Interviewer: One phenylalanine stands out at this site, on a helix of the target, a YpoC-like domain-containing protein from Cytobacillus. The binder is a nanobody, numbered sequentially along its chain rather than by an antibody scheme.

The target is: MNERLKRLQHPFFNNIQDQVGEFVPFYYERKLYQGIASEKPWEESERFIAMILKEWDQLKIRLKSAHQQRNKQEAEQLMVLGVALLVQYVYWLNEKPVSLDEQQIGDGLVHLPFNFADRLQFIMGQPALHLAFIQLIELINEVIKLDAKNRIRKKHSKQ

The starting nanobody is: EVQLAESGGGLVEPGGSLRLSCAASGRTSSIVVMGWGRQAPGKQRELVATISSKGNPWYVDSVKGRFTISRDNAKNTVYLQMNSLKPEDTAVYYCNAFTLTGGGGLSSSWGQGTQVTVSS

Modelled complex:
Amino acid sequence: MNERLKRLQHPFFNNIQDQVGEFVPFYYERKLYQGIASEKPWEESERFIAMILKEWDQLKIRLKSAHQQRNKQEAEQLMVLGVALLVQYVYWLNEKPVSLDEQQIGDGLVHLPFNFADRLQFIMGQPALHLAFIQLIELINEVIKLDAKNRIRKKHSKQ
Amino acid sequence: EVQLAESGGGLVEPGGSLRLSCAASGRTSSIVVMGWGRQAPGKQRELVATISSKGNPWYVDSVKGRFTISRDNAKNTVYLQMNSLKPEDTAVYYCNAFTLTGGGGLSSSWGQGTQVTVSS
Repeated sequence: MNERLKRLQHPFFNNIQDQVGEFVPFYYERKLYQGIASEKPWEESERFIAMILKEWDQLKIRLKSAHQQRNKQEAEQLMVLGVALLVQYVYWLNEKPVSLDEQQIGDGLVHLPFNFADRLQFIMGQPALHLAFIQLIELINEVIKLDAKNRIRKKHSKQ
Repeated sequence: EVQLAESGGGLVEPGGSLRLSCAASGRTSSIVVMGWGRQAPGKQRELVATISSKGNPWYVDSVKGRFTISRDNAKNTVYLQMNSLKPEDTAVYYCNAFTLTGGGGLSSSWGQGTQVTVSS
């Protein structure tokens, strides 16, 4: 196995399958770690974050439906995708490619939601719980606020 | 505040079994999930198995089919039955509880740990 590709190995994401025509978790990081030329969202993230948020809006509707139907298997599968969206957003906001090695996700990042590690660990350890879905919604909303503050800060420093 | 007390660790041969126990005390009514993490020598702590207050379990892939988590709500106790143990399962096993805090927050508590050693 490519040594750099190990940075994308994490037990929570083992069962994600590549899907053509929909969100593909960690696509750009995989290209980077394979040494294949591609776009780098962490260097110019605004358009890619807009794509993340569009995918999240659609996923949230599906998650609400899965919980209403008490479909725990579907809820768990969709939550894996939702956490992947959150992780991509957090890393790209911090201008870094995603790294999922055996350290805590988000370790070394500056712009993080409050209590990020504990809340993410909770979600990853019980992804089918409705409370985990609520925590994911709150985390993404908090990242949106951090992103907005960060964009204002960057605009002032370029002036 | 939640206190967690683990027991049941030990030395076992490959293929053997152990059962870990963890009793929670203190403000246990705020606990939403209990479980187990483990830390092998030279590695970071990883979550192994969790169980919700309604009895819904979760397992990391490396232990699925070998480990079973269960809980006794009356005793505020969680158990981890570990079967078909491998040398790779050697670690300090820590009990874990996620508790609701004021304002919708979550926090985790960890026990002191119990050693599990799998060697021939």

How do they meet?

Designer: Every structure and binding effect here comes from computation, not measurement. That phenylalanine is the target's Phe122, and the binder surrounds it with Val32 and Val33 from CDR1 and Phe98 and Leu106 from CDR3. CDR2 lies along target residues 125 to 129.

Interviewer: Would T50H, in CDR2, be expected to bind less well than the starting design?

Designer: Yes, far less well. The binder's Thr50 sits against the target's Gly125, hydrogen bonding to its backbone and to neighbouring Gln126. Histidine yields no reliable pose, perhaps because its ring cannot fit so close to the target's backbone.

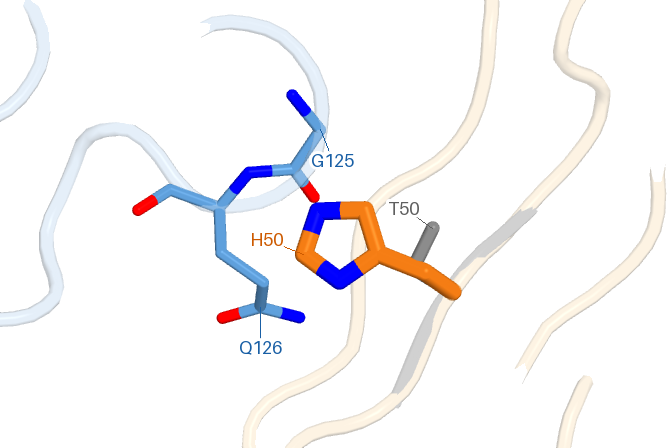
T50H overlaid on the earlier pose near target Gly125 and Gln126, with the old side chain gray, the new one orange and target residues blue. Only one of the repeated predictions is pictured each time, with dashes for its possible hydrogen bonds; some don't hold up in repeat predictions, and the text doesn't count them.

Interviewer: What is the predicted effect of T50V/F98W?

Designer: Decline, a large one, with no trustworthy pose. Valine lacks the hydrogen-bonding hydroxyl of Thr50, while tryptophan adds bulk where Phe98 meets the target's Gln121 and Phe122. Either could be responsible.

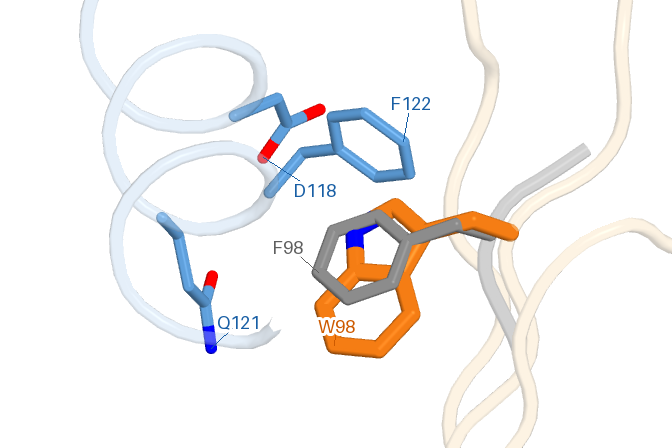
F98W overlaid on the earlier pose near target Asp118, Gln121 and Phe122.

Interviewer: Is W58Q worth pursuing?

Designer: Not for binding, which is predicted to be about unchanged. Trp58 in CDR2 rests on the target's Gly125 and Pro127, and glutamine rests on Gly125 and Gln126 instead. The binder's Gln44 also loses touch with target Glu102. The aromatic ring seems dispensable, but the starting sequence remains the working design.

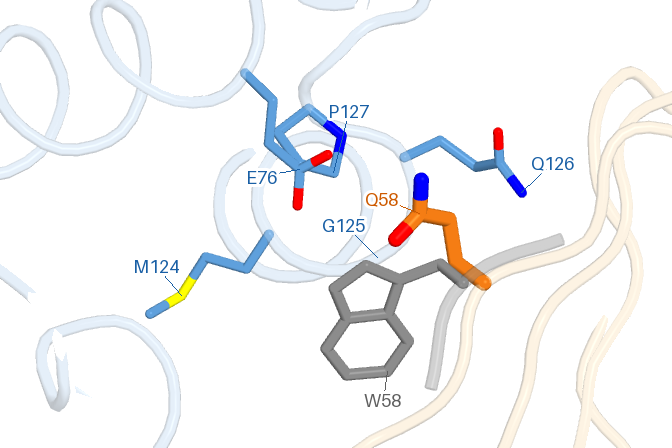
W58Q beside target Glu76 and Met124 through Pro127.

Interviewer: Would N56D be expected to weaken binding?

Designer: No, it is predicted to bind better. Asn56 in CDR2 makes a backbone hydrogen bond to the target's Gln126. Aspartate keeps it and adds a salt bridge with target Lys72. The two side chains are almost the same shape, so the negative charge is the likely source of the gain. N56D enters the working design.

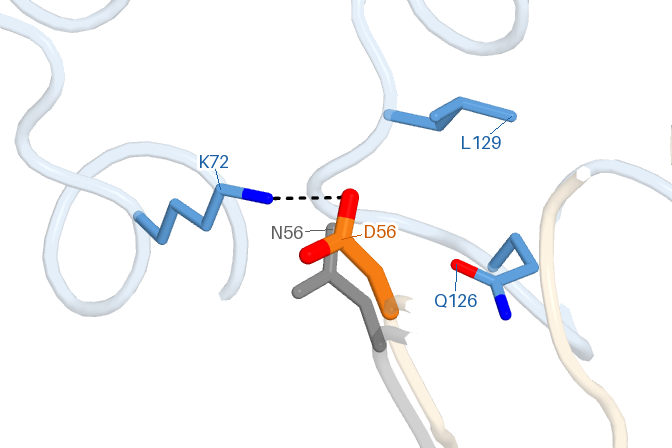
N56D beside target Lys72, Gln126 and Leu129.

Interviewer: How would you sum up the prediction for L106I?

Designer: Improvement, and it carries forward too. Both residues lie against the target's Phe122 and Gln135 and make a backbone hydrogen bond to its Asn115. Farther off, the binder's Val60 touches target Pro11 in this mutant. The local contacts don't explain the gain, though isoleucine, which branches closer to the backbone, may fit more snugly or steady CDR3.

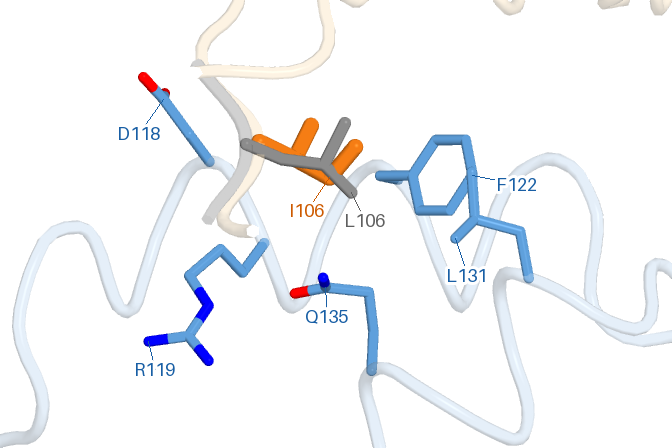
L106I among target Asp118, Arg119, Phe122, Leu131 and Gln135.

Interviewer: Is G105Y, next door, worth keeping?

Designer: Not for binding; the prediction hardly moves. Gly105 only grazes the target's Gln135, whereas tyrosine reaches its Phe114 and Arg119. There is apparently room for a ring, but more contact brings no clear benefit, so glycine stays.

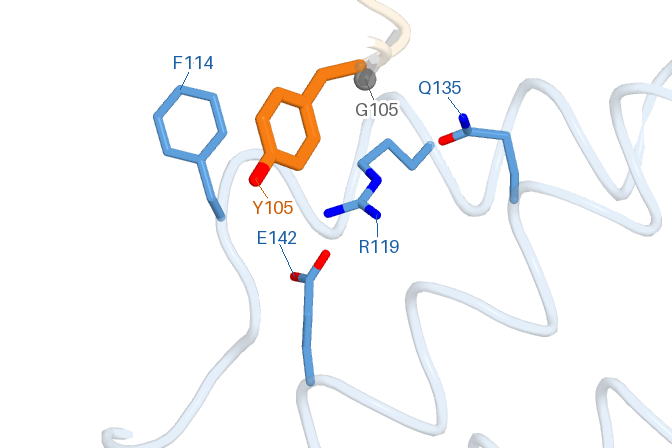
G105Y near target Phe114, Arg119, Gln135 and Glu142.

Interviewer: Would I106P bind less well in the model than the working design?

Designer: Yes, much less well. Proline keeps isoleucine's contacts with the target's Asn115, Phe122 and Gln135, but the binder's Gly104 loses its backbone hydrogen bond to Gln135. Proline restricts the backbone, so it may bend the loop away from the shape that bond needs.

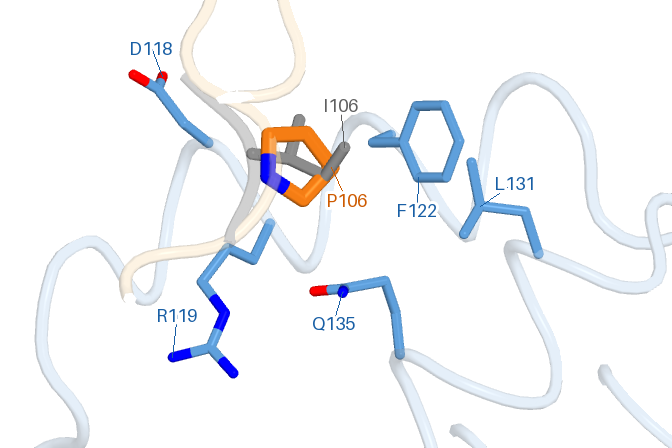
I106P among target Asp118, Arg119, Phe122, Leu131 and Gln135.

Interviewer: Give me a verdict on the computed effect of G104F/I106L.

Designer: Decline. Phe104 keeps the backbone bond to the target's Gln135 and adds packing on its Ile134 and Glu138, while Leu106 has the same partners as isoleucine. In the framework, binder Val60 lets go of target Pro11, and binder Asp61 loses a hydrogen bond to target Asn15. Since this mutant undoes the favorable L106I, the phenylalanine may not be to blame.

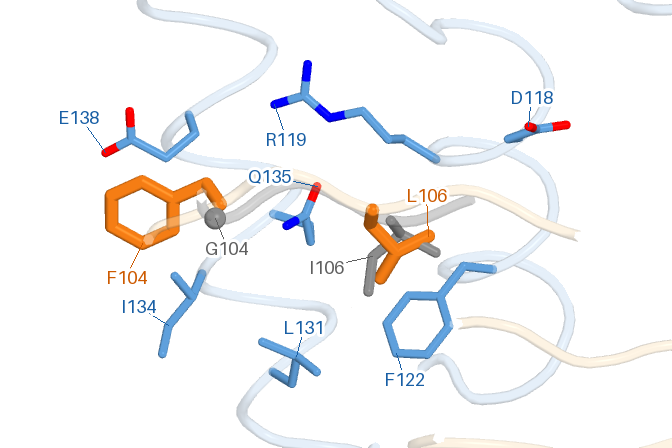
G104F/I106L near target Arg119, Phe122, Ile134, Gln135 and Glu138.

Interviewer: Does F98L/I106N merit a follow-up?

Designer: No, predicted binding is far worse, and no dependable pose emerges. Both positions normally cover the target's Phe122. Leucine removes an aromatic partner and asparagine puts a polar amide against the ring, so that hydrophobic cluster probably suffers, although the two effects can't be separated.

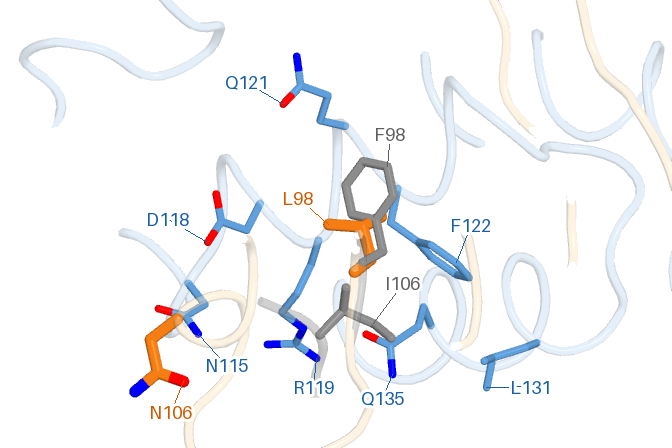
F98L/I106N overlaid on the earlier pose around target Gln121, Phe122 and Gln135.

Interviewer: Would W58R/S108A be expected to lose ground?

Designer: No, it is predicted to bind better, and both replacements join the working design. Where tryptophan only packed, Arg58 forms a salt bridge with the target's Glu76 and a hydrogen bond to the backbone of Met124, while lying along Gln126 and Pro127. In CDR3, Ala108 gives up serine's side-chain hydrogen bond to target Asp118 but keeps the backbone bond and the packing. Arginine's charge and reach offer a plausible explanation, but neither replacement appears alone, so neither can take the credit.

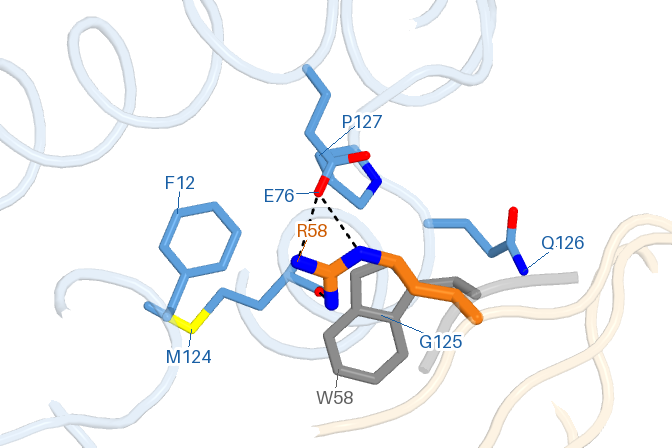
W58R near target Phe12, Glu76 and Met124 through Pro127.

Interviewer: What is the forecast for I106F/S107Y?

Designer: Decline, and a steep one. Ile106 by now touches the target's Arg119 as well as Phe122 and Gln135. Phenylalanine keeps the first two but loses Gln135. The hydrogen bonds from binder Gly104 to target Gln135 and from binder Asp61 to target Asn15 also disappear. Tyr107, like serine, scarcely meets the target, so I suspect the ring at 106 displaces the loop, though this pair can't prove it.

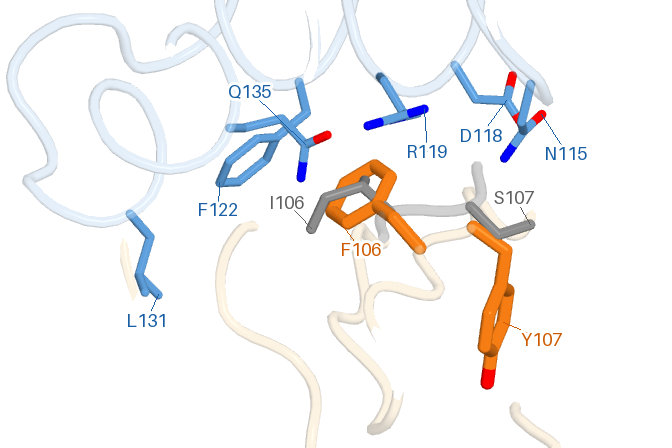
I106F/S107Y near target Asn115, Asp118, Arg119, Phe122 and Gln135.

Interviewer: Is I106P worth pursuing now that the working design has changed?

Designer: No, it is again predicted to bind far worse, and this time the pose shifts. Proline leaves isoleucine's partners and lands on the target's Tyr27. The binder's Val32 and Leu100 both come off target Leu131, and its Gln44 loses a hydrogen bond to the backbone of target Asp101. Two backgrounds now suggest that proline doesn't suit this loop position.

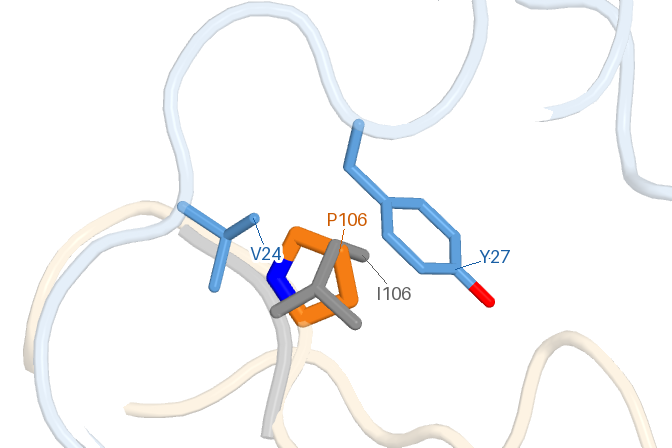
I106P near target Val24 and Tyr27, with the old binder overlaid on the new pose.

Interviewer: Would S107K be expected to bind less well?

Designer: No, about as well. Like serine, lysine only brushes the target's Asn115 and Asp118, and it forms no salt bridge with the aspartate. The bond between binder Asp61 and target Asn15 drops out at little apparent cost. Serine stays.

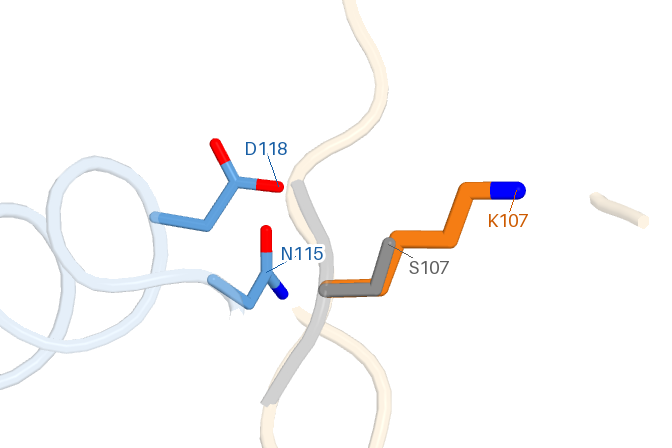
S107K beside target Asn115 and Asp118.

Interviewer: What does the model make of V32Q/F98I?

Designer: Decline, by a wide margin. Val32 packs against the target's Phe122 and Leu131, while glutamine hardly reaches Leu131 and leaves Phe122. Ile98 holds on to Phe122 but loses target Gln121. The binder's Asn96 gains a hydrogen bond to Gln121 and its Trp110 packs there, evidently without compensating. Thinner hydrophobic cover on Phe122 is the likely cause, and either replacement could contribute.

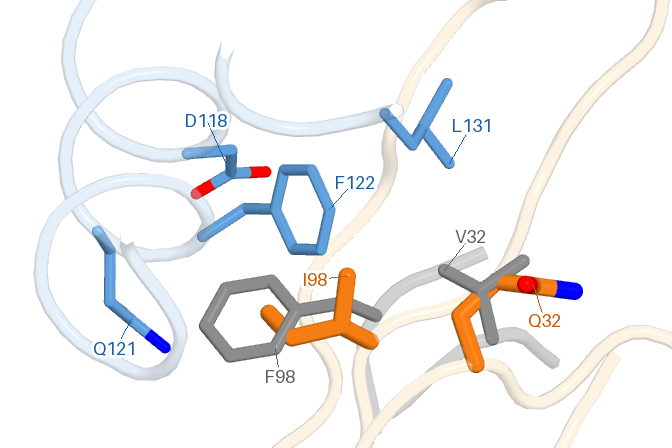
V32Q/F98I around target Asp118, Gln121, Phe122 and Leu131.

Interviewer: Is there a case for I106K?

Designer: No, its predicted binding is far worse, with no credible pose. Lysine would bring a positive charge to where isoleucine nestles against the target's Phe122 and Arg119. Partly burying that charge beside another positive one is probably costly.

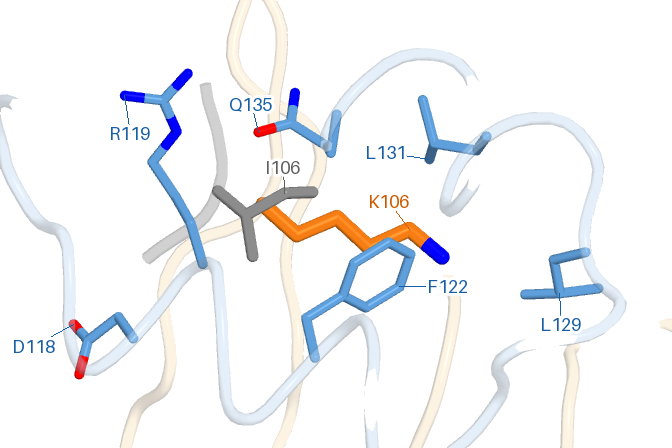
I106K overlaid on the earlier pose near target Arg119, Phe122, Leu131 and Gln135.

Interviewer: Would S107Q be expected to fall short of the working design?

Designer: No, it comes out about level and isn't kept. Glutamine, like serine, makes only glancing contact with the target's Asn115 and Asp118. Together with the lysine result, that suggests this side chain contributes little to the interface.

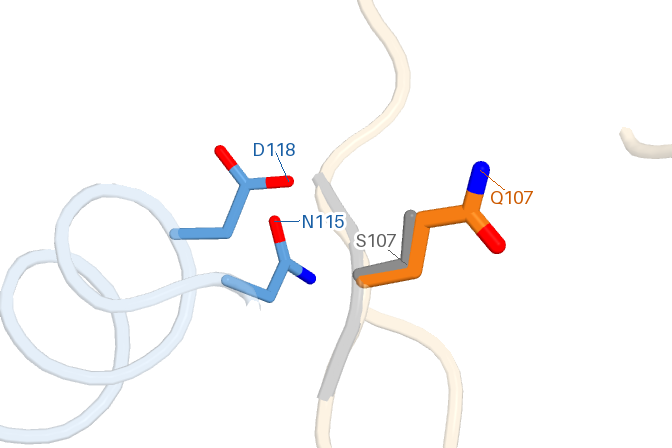
S107Q beside target Asn115 and Asp118.

Interviewer: Which design comes out best overall?

Designer: The one carrying N56D/W58R/L106I/S108A. It is predicted to bind far better than the start, and its interface is modelled with confidence.

Its sequence is: EVQLAESGGGLVEPGGSLRLSCAASGRTSSIVVMGWGRQAPGKQRELVATISSKGDPRYVDSVKGRFTISRDNAKNTVYLQMNSLKPEDTAVYYCNAFTLTGGGGISASWGQGTQVTVSS

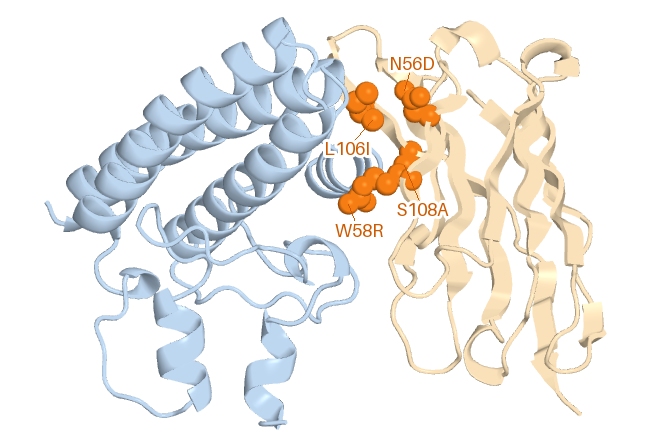
The final complex, with the target pale blue, the binder pale orange and side chains that differ from the start as orange spheres.

Interviewer: So what does this target want from a binder?

Designer: The predictions favor a close-fitting hydrophobic cluster around its Phe122, made of binder Val32, Val33, Phe98 and Ile106, with Val32 and Leu100 covering target Leu131. At binder position 106, isoleucine beats leucine, while proline and lysine fare badly. So do the double mutants with asparagine or phenylalanine there, and every mutant that replaces Phe98, though always alongside another change.

Around that cluster, they favor matched charges in CDR2: Asp56 for the target's Lys72 and, on the evidence of a paired replacement, Arg58 for its Glu76. Binder position 50 seems to need a small hydrogen-bonding side chain like threonine against target Gly125 and Gln126. CDR3 should keep the shape that lets its backbone at 104, 106 and 108 bond to the target's Gln135, Asn115 and Asp118, with alanine sufficient at 108. Binder positions 105 and 107 can accept larger side chains, but offer no predicted gain for them.